Target, a bacterial OB-fold domain-containing protein from a Verrucomicrobiota bacterium: MKAASFAISVALWLLSPALSQAQQPVPVTEAGQHVGQDVLVHGTVENVQLQQDGNLRISFTETNQPDGFSALIVKGTGLDADPRLTFLPKHEMQLQGKVEMDGGRPEIKVTSRDQIVKPPEWQK

Starting binder: SSERLRLSLEIFKRYVEAEGDKEAAEEMLEILVEYFEEEFEEEEDDDYTLEDFKKEAQELIAELQ

A model of the two together, with the target as the first chain:
Amino acid sequence: MKAASFAISVALWLLSPALSQAQQPVPVTEAGQHVGQDVLVHGTVENVQLQQDGNLRISFTETNQPDGFSALIVKGTGLDADPRLTFLPKHEMQLQGKVEMDGGRPEIKVTSRDQIVKPPEWQK
Amino acid sequence: SSERLRLSLEIFKRYVEAEGDKEAAEEMLEILVEYFEEEFEEEEDDDYTLEDFKKEAQELIAELQ
């Protein structure tokens, strides 16, 4: 009885591994299919633009129309004070976050460095 | 382009306000200027130049006490 109880406790502890599988990135051209979902997206940065509310919008070459996917760097998070934003154009970016609609435009709000999977130096 | 310079100045202003260290800000400015000197694509009617950017960024650093 005592040996069986010990084995059961050990087995339950071993049966709870969370197997994290890396999510395959979704191209920014398909981000609009995932509204309401937390996804990893990828695209090539076209530019960064100052918004009237002080946020910084990242546009992507693949979705460079007015209703195309974009990322929004939220003012006051510290990300908006990072001069490396100047170097983003022409480079790949991978972002994790919930896709939301803002006036017909799918977007991910970026509020934490943890959301920036690429370039990886942004997570420091 | 002048739009990229203006954006970079705004971000630099936020950086200076958050960092508060003149030496760190001067080092970052040098990096930004070097980047724009190598990557800058000239547009003939630009009214905001790299020289304007440098001057305004240096004024921001000088306001640190």

All structures and binding effects here were predicted by a model, and experiments might show something different.

## Trial 1

The pair p.Glu3Lys + p.Leu7Tyr was predicted to be harmless, giving no reason to replace the starting binder as the reference, the best design so far. In helix 1, Leu7 had packed against target Val48 and Leu50, whereas tyrosine kept only Val48. Position 3 had no lasting target contact either way. A new salt bridge from binder Glu39 to target Lys90 may have offset the lost packing.

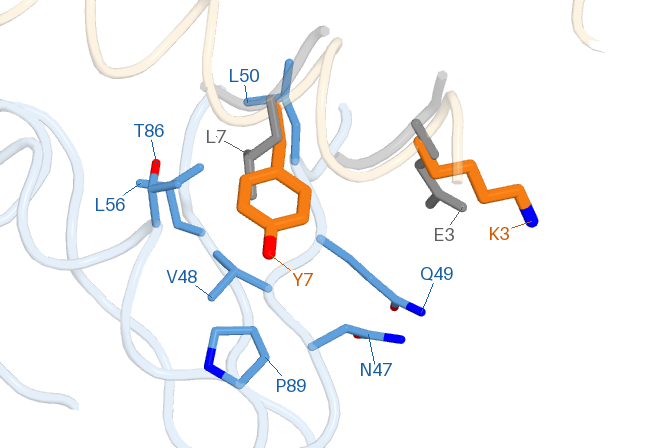
Position 7 in p.Glu3Lys + p.Leu7Tyr near target Val48 and Leu50, with the old side chain gray, the new one orange and target residues blue. Throughout, dashed lines are the polar contacts of just the one model drawn; the discussion ignores those that don't recur across predictions.

## Trial 2

The model found p.Leu7Asn + p.Ser8Leu harmful. Polar Asn7 left target Val48 and only grazed Leu50. Leu8 still lay against target Thr86 but lacked the hydroxyl through which serine had hydrogen-bonded to it. Either change could have contributed.

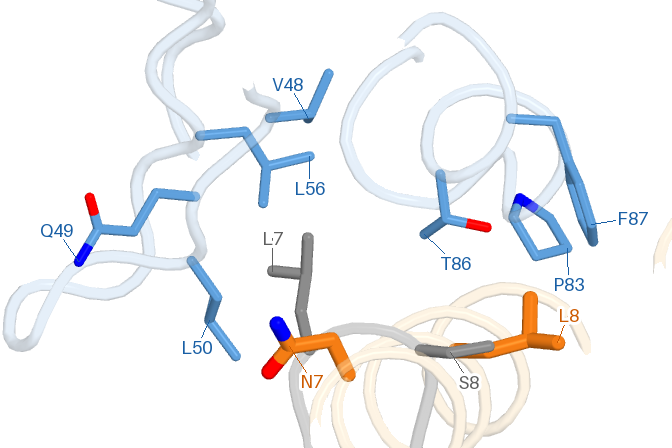
The p.Leu7Asn + p.Ser8Leu sites with target Val48, Leu50 and Thr86.

## Trial 3

Together, p.Leu7Asn + p.Ser8Ala + p.Ile11Leu were predicted to be harmless, and the reference stood. This time Asn7 hydrogen-bonded to the backbone of target Val48. Ala8 packed on target Thr86 without serine's hydrogen bond, suggesting that bond was dispensable. Leu11 kept isoleucine's contacts with target Leu56, Asp82 and Leu85 and traded Ala81 for Pro83, preserving a hydrophobic side chain in this patch.

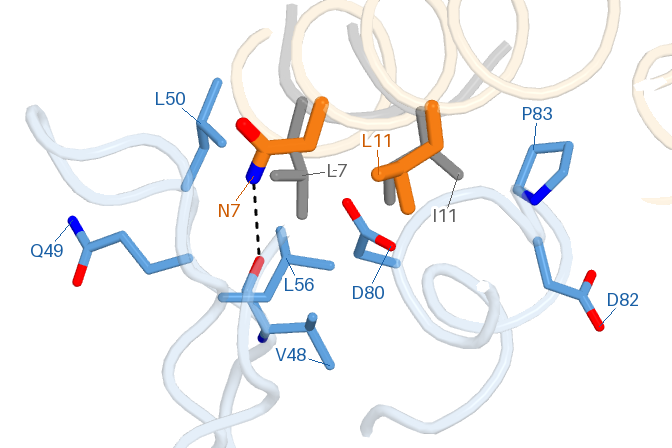
Mutations p.Leu7Asn and p.Ile11Leu beside target Val48, Leu56, Asp82 and Pro83.

## Trial 4

A very harmful effect was computed for p.Ser8Asn + p.Tyr15Gly + p.Glu41Ile. Asn8 retained serine's contacts with target Thr86, so the other mutations were likelier causes. Gly15 removed the ring that had covered target Pro83, and glycine also tends to destabilize helices. In the binder's loop, uncharged Ile41 lost the salt bridge to target Lys90.

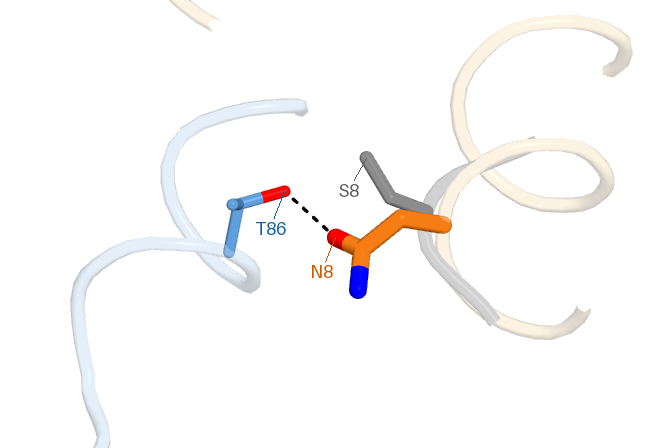
Mutation p.Ser8Asn next to target Thr86.

## Trial 5

The combination p.Ile11Lys + p.Phe36Asn was predicted to be severely harmful. The variant could not be placed reliably on the target, leaving its contacts unknown. Ile11 had nestled among target Leu56, Ala81, Asp82 and Leu85, and Phe36 in helix 2 had rested on Thr86. Putting charged and polar groups at these hydrophobic positions plausibly undermined the packing.

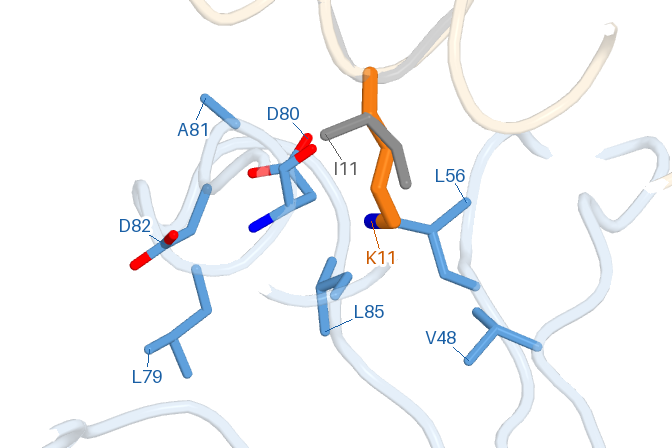
Mutation p.Ile11Lys, laid onto the reference pose, among target Leu56, Ala81, Asp82 and Leu85.

## Trial 6

For p.Leu7Phe + p.Leu32His + p.Phe36Met, the prediction was harmful. Phe7 kept target Val48 and exchanged Leu50 for Gln49 and Leu56, while binder Ile11 lost target Ala81 and Asp82. His32 kept leucine's packing on target Pro83, Thr86 and Phe87 and added a hydrogen bond to the Pro83 backbone, but Met36 scarcely reached Thr86. The new bond apparently did not compensate for the altered packing.

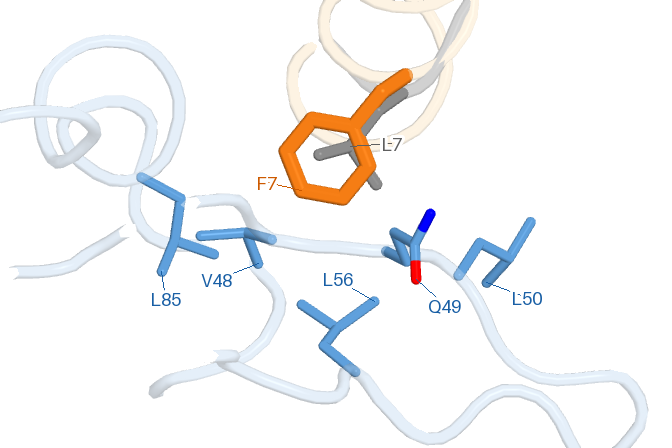
Mutation p.Leu7Phe beside target Val48, Gln49, Leu50 and Leu56.

## Trial 7

Predictions marked p.Leu7His + p.Arg14His + p.Met28Phe as very harmful, with no trustworthy binding pose. Arg14 had formed a salt bridge with target Asp80, hydrogen-bonded to the Gly54 backbone and packed on Asp80 and Ala81. Shorter, mostly neutral histidine would struggle to do all that. Leu7's packing on target Val48 and Leu50 and Met28's on Pro83 were also at stake, so the cause remained open.

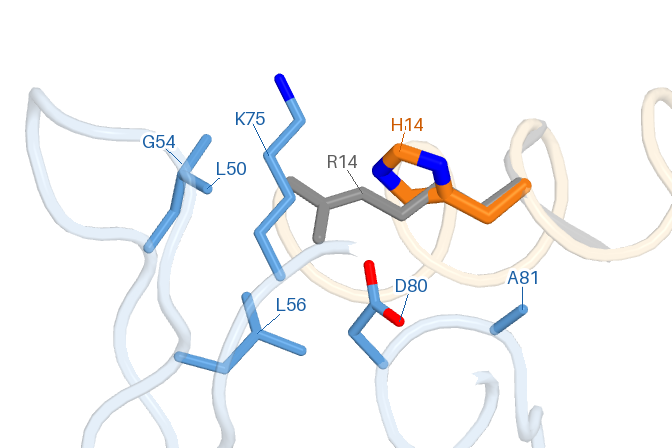
Mutation p.Arg14His, superimposed on the reference pose, with target Gly54, Asp80 and Ala81.

## Trial 8

The helix 2 pair p.Glu30Asp + p.Tyr35His was predicted to be helpful and became the reference. Tyr35 had touched target Thr86 and Phe87, and the smaller histidine ring kept only Phe87. Neither acid at position 30 made a persistent target contact. These contacts did not explain the gain.

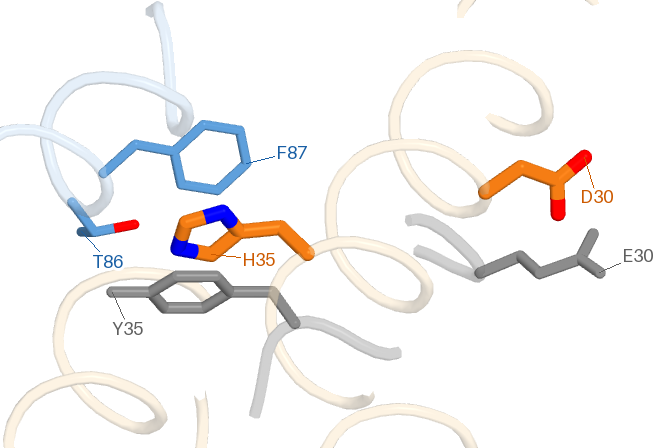
The p.Glu30Asp + p.Tyr35His variant near target Thr86 and Phe87.

## Trial 9

In the model, p.Leu7Phe + p.Ser8Asn + p.Ile11Thr proved harmful. Phe7 extended leucine's contacts to target Gln49, Leu56 and Leu85, and Asn8 gained a hydrogen bond to the target Pro83 backbone. However, the smaller, more polar Thr11 only brushed target Leu56, Ala81, Asp82 and Pro83, where isoleucine had packed. A snug fit at position 11 seemed to matter more than added contacts nearby.

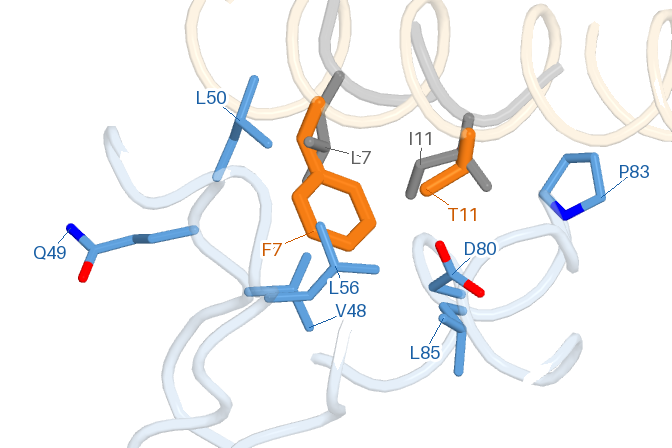
Mutations p.Leu7Phe and p.Ile11Thr with target Val48, Leu50, Leu56 and Pro83.

## Trial 10

Introducing p.Arg14Met + p.Leu32Tyr was predicted to be highly harmful. Methionine, long but uncharged, lost the salt bridge to target Asp80 and the hydrogen bond to Gly54, and hardly touched Asp80 or Ala81. Tyr32 kept target Pro83 and Phe87 and added Arg84, although binder Tyr15 and Ile31 lost Pro83 and Phe87, respectively. Both arginine's removal and crowding by tyrosine may have contributed.

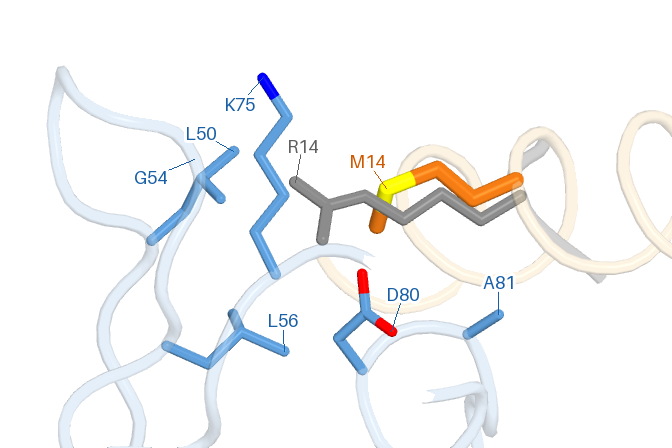
Mutation p.Arg14Met facing target Gly54, Asp80 and Ala81.

## Trial 11

The set p.Arg4Thr + p.Ser8Ala + p.Phe40Gly came out as helpful in the predictions and was carried forward as the reference. Thr4 gave up arginine's hydrogen bond to the backbone of target Thr86, while Ala8 packed on Thr86 as serine had. Loop position 40 had no stable target contact before or after, but binder Phe36 gained target Phe87. Helix-favoring alanine or a more flexible loop might have improved the fit, though neither was tested alone.

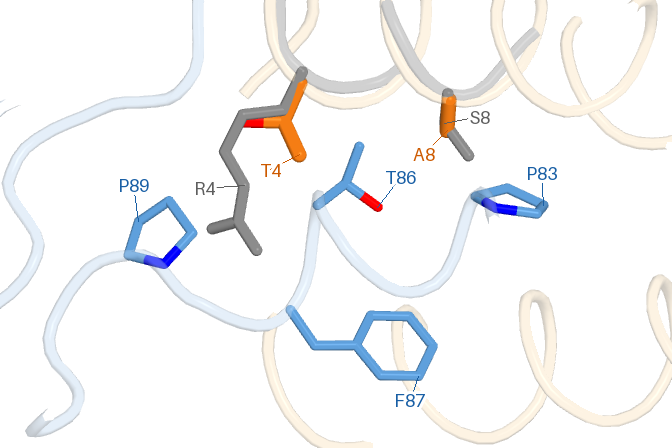
Mutations p.Arg4Thr and p.Ser8Ala near target Thr86 and Phe87.

## Trial 12

The changes p.Phe36Tyr + p.Glu43Asp + p.Glu56Asp were computed to be harmless but were not adopted. Tyr36 preserved the aromatic packing on target Phe87 and added a hydrogen bond to Thr86, while binder Ala8 lost its Thr86 contact. Binder positions 43 and 56 stayed off the interface. The extra hydroxyl appeared tolerable without offering a net benefit.

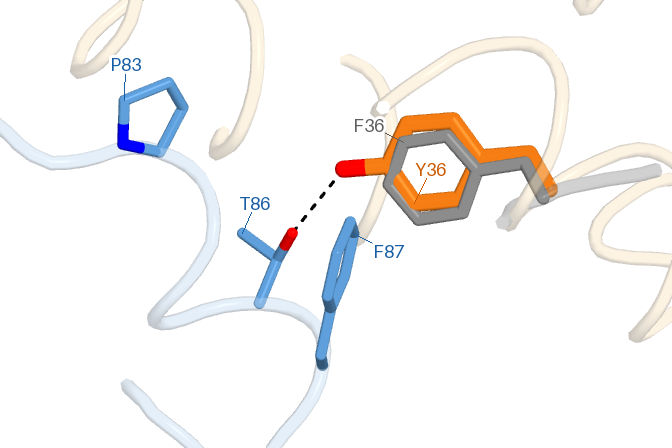
Mutation p.Phe36Tyr beside target Thr86 and Phe87.

## Trial 13

With p.Glu26Arg + p.His35Gln + p.Asp46Glu, the predicted effect was harmless, leaving the reference unchanged. Gln35 lay against target Phe87 as histidine had, suggesting that this contact did not require a ring. Positions 26 and 46 did not engage the target with either residue.

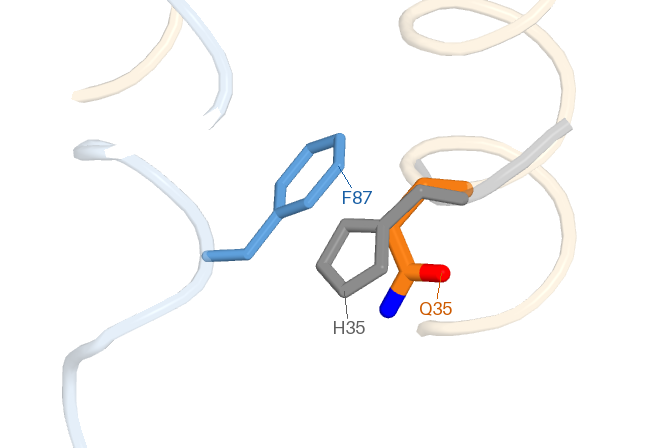
Mutation p.His35Gln against target Phe87.

## Trial 14

A harmful outcome was predicted for p.Ile11Val + p.Tyr15Thr + p.Phe36Trp. Val11 reached the same target residues as isoleucine, with less bulk. Thr15 exchanged tyrosine's packing on target Pro83 for a hydrogen bond to the Ala81 backbone. Trp36 kept target Phe87 and added Thr86. As in trial 4, uncovering Pro83 was a plausible cost.

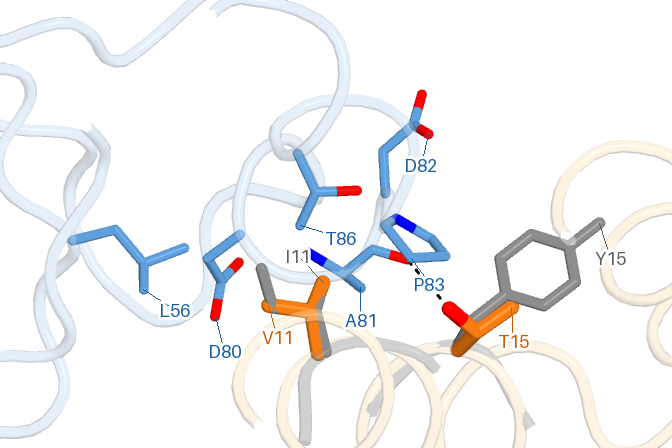
Mutations p.Ile11Val and p.Tyr15Thr with target Leu56, Ala81 and Pro83.

## Trial 15

The triple p.Leu7Tyr + p.Phe12Ile + p.Met28Gln was predicted to be strongly harmful. Tyr7 kept target Val48 and Thr86 and added packing and a backbone hydrogen bond at Leu85, but binder Ile11 lost target Leu56 and Asp82. Ile12 lost phenylalanine's contact with target Pro83, and polar Gln28 kept Pro83 but lost Arg84. Since Tyr7 had been tolerated in trial 1, the thinner hydrophobic cover around Pro83 was the likelier cause.

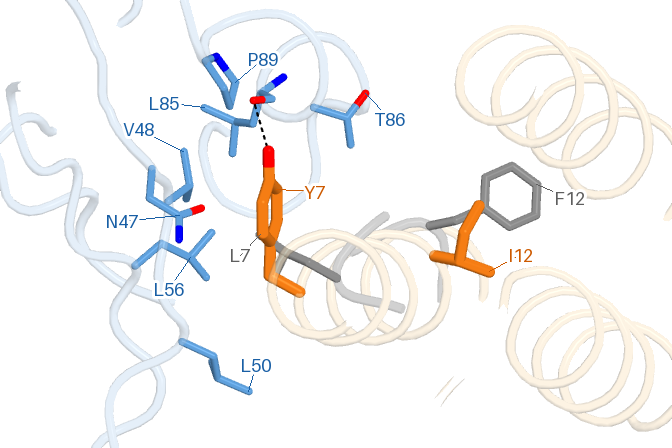
Position 7 in the p.Leu7Tyr + p.Phe12Ile + p.Met28Gln variant, near target Val48, Leu85 and Thr86.

## Trial 16

Modelling indicated that p.Arg14Glu + p.Leu32Ile + p.Glu39Tyr was harmful. Glu14 retained only target Ala81, losing the bonds to Gly54 and Asp80 and bringing a like charge near the latter. Ile32 kept target Pro83 and Phe87 but lost Arg84, and position 39 remained out of steady contact. The charge reversal was a likely contributor.

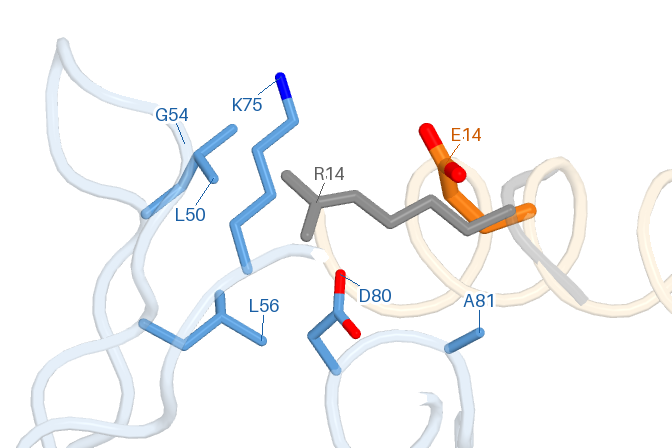
Mutation p.Arg14Glu near target Gly54, Asp80 and Ala81.

## Trial 17

The mutations p.Arg14Leu + p.Leu32Ile + p.His35Phe were predicted to be harmful. Leu14 touched only target Ala81, Ile32 again lost Arg84, and Phe35 kept histidine's contact with Phe87. Neutral leucine fared much like glutamate, pointing to the loss of arginine's bonds more than to repulsion, although the shared Ile32 could also have been responsible.

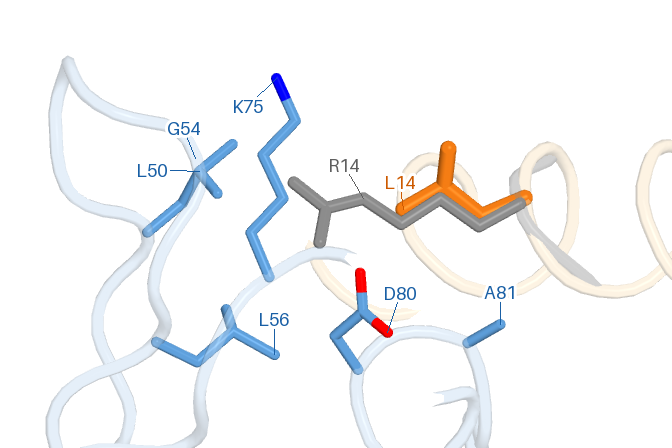
Mutation p.Arg14Leu alongside target Gly54, Asp80 and Ala81.

## Trial 18

The prediction for p.Leu32Asp + p.Phe36Asp was very harmful. Asp32 lost target Arg84 and merely skimmed Pro83 and Phe87, while Asp36 lost Phe87 altogether. Binder Ala8, Phe12 and Met28 also shed contacts. Short, charged side chains are costly to bury and probably could not cover this largely nonpolar face of the target helix.

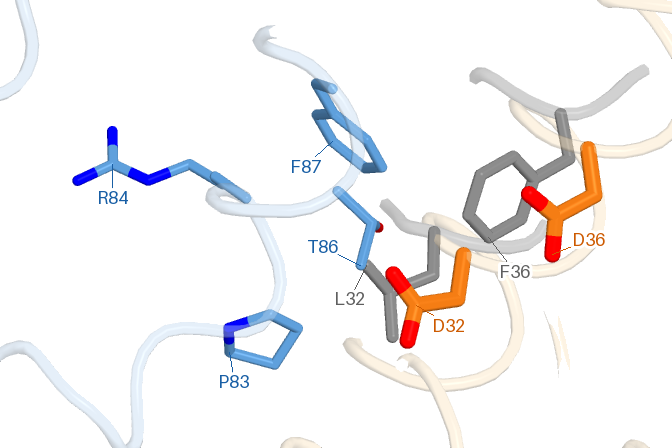
The p.Leu32Asp + p.Phe36Asp sites opposite target Pro83, Arg84 and Phe87.

## Trial 19

Combined, p.Ile11Ser + p.Met28Leu + p.Glu39Asn were harmful by prediction. Ser11 hydrogen-bonded to the backbone of target Asp80 and kept Pro83, but lost Leu56, Ala81 and Asp82. Binder Tyr15 also slipped off target Pro83. Leu28 retained methionine's contacts and position 39 had no steady ones, so the shrunken side chain at 11 was the leading suspect.

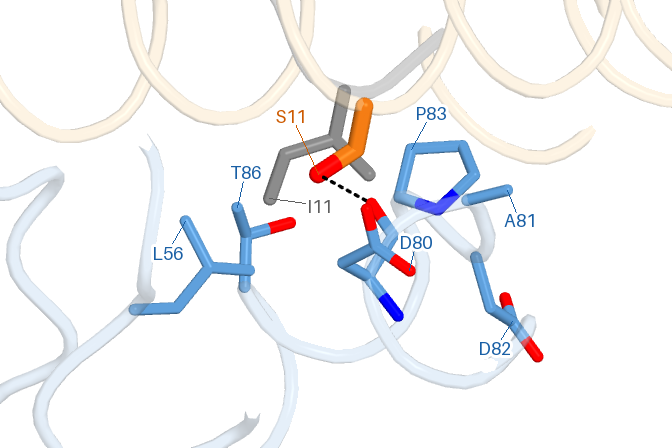
Mutation p.Ile11Ser among target Leu56, Asp80, Ala81 and Pro83.

## Final design and target preferences

The best design came from trial 11 and carried p.Arg4Thr + p.Ser8Ala + p.Glu30Asp + p.Tyr35His + p.Phe40Gly. It was predicted to bind better than the starting binder, with a confidently modelled interface.

Final binder: SSETLRLALEIFKRYVEAEGDKEAAEEMLDILVEHFEEEGEEEEDDDYTLEDFKKEAQELIAELQ

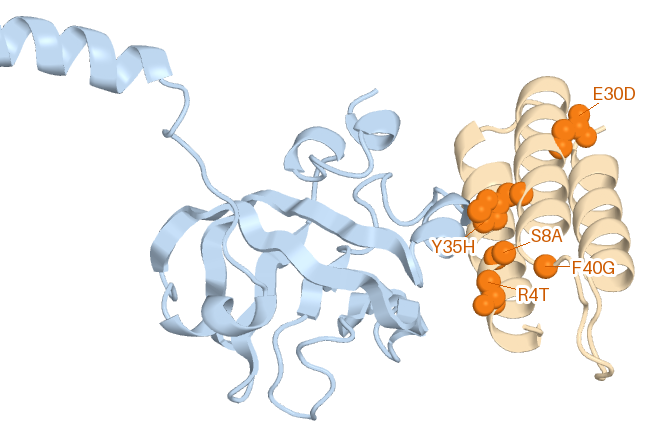
The final complex, with the target pale blue, the binder pale orange and side chains differing from the start shown as orange spheres.

Because mutations always came in groups, preferences at single positions were inferences. In binder helix 1, the predictions favored arginine at 14, pairing with target Asp80 and the Gly54 backbone, and a full-sized aliphatic residue at 11, isoleucine or leucine, against target Leu56 and the Ala81 to Pro83 stretch. They also favored aromatic Phe12 and Tyr15 over target Pro83 and a small residue at 8 beside Thr86. Position 7, near target Val48, was more permissive, though nothing tried there improved on leucine.

In helix 2, the predictions favored a hydrophobic surface of Met28, Ile31, Leu32 and phenylalanine or tyrosine at 36, covering target Pro83, Arg84 and Phe87. Histidine or glutamine served at 35. They disfavored replacing Arg14 or Leu32, shrinking positions 11 or 15, placing charges at 11, 32 or 36, and trading close hydrophobic packing for an extra hydrogen bond.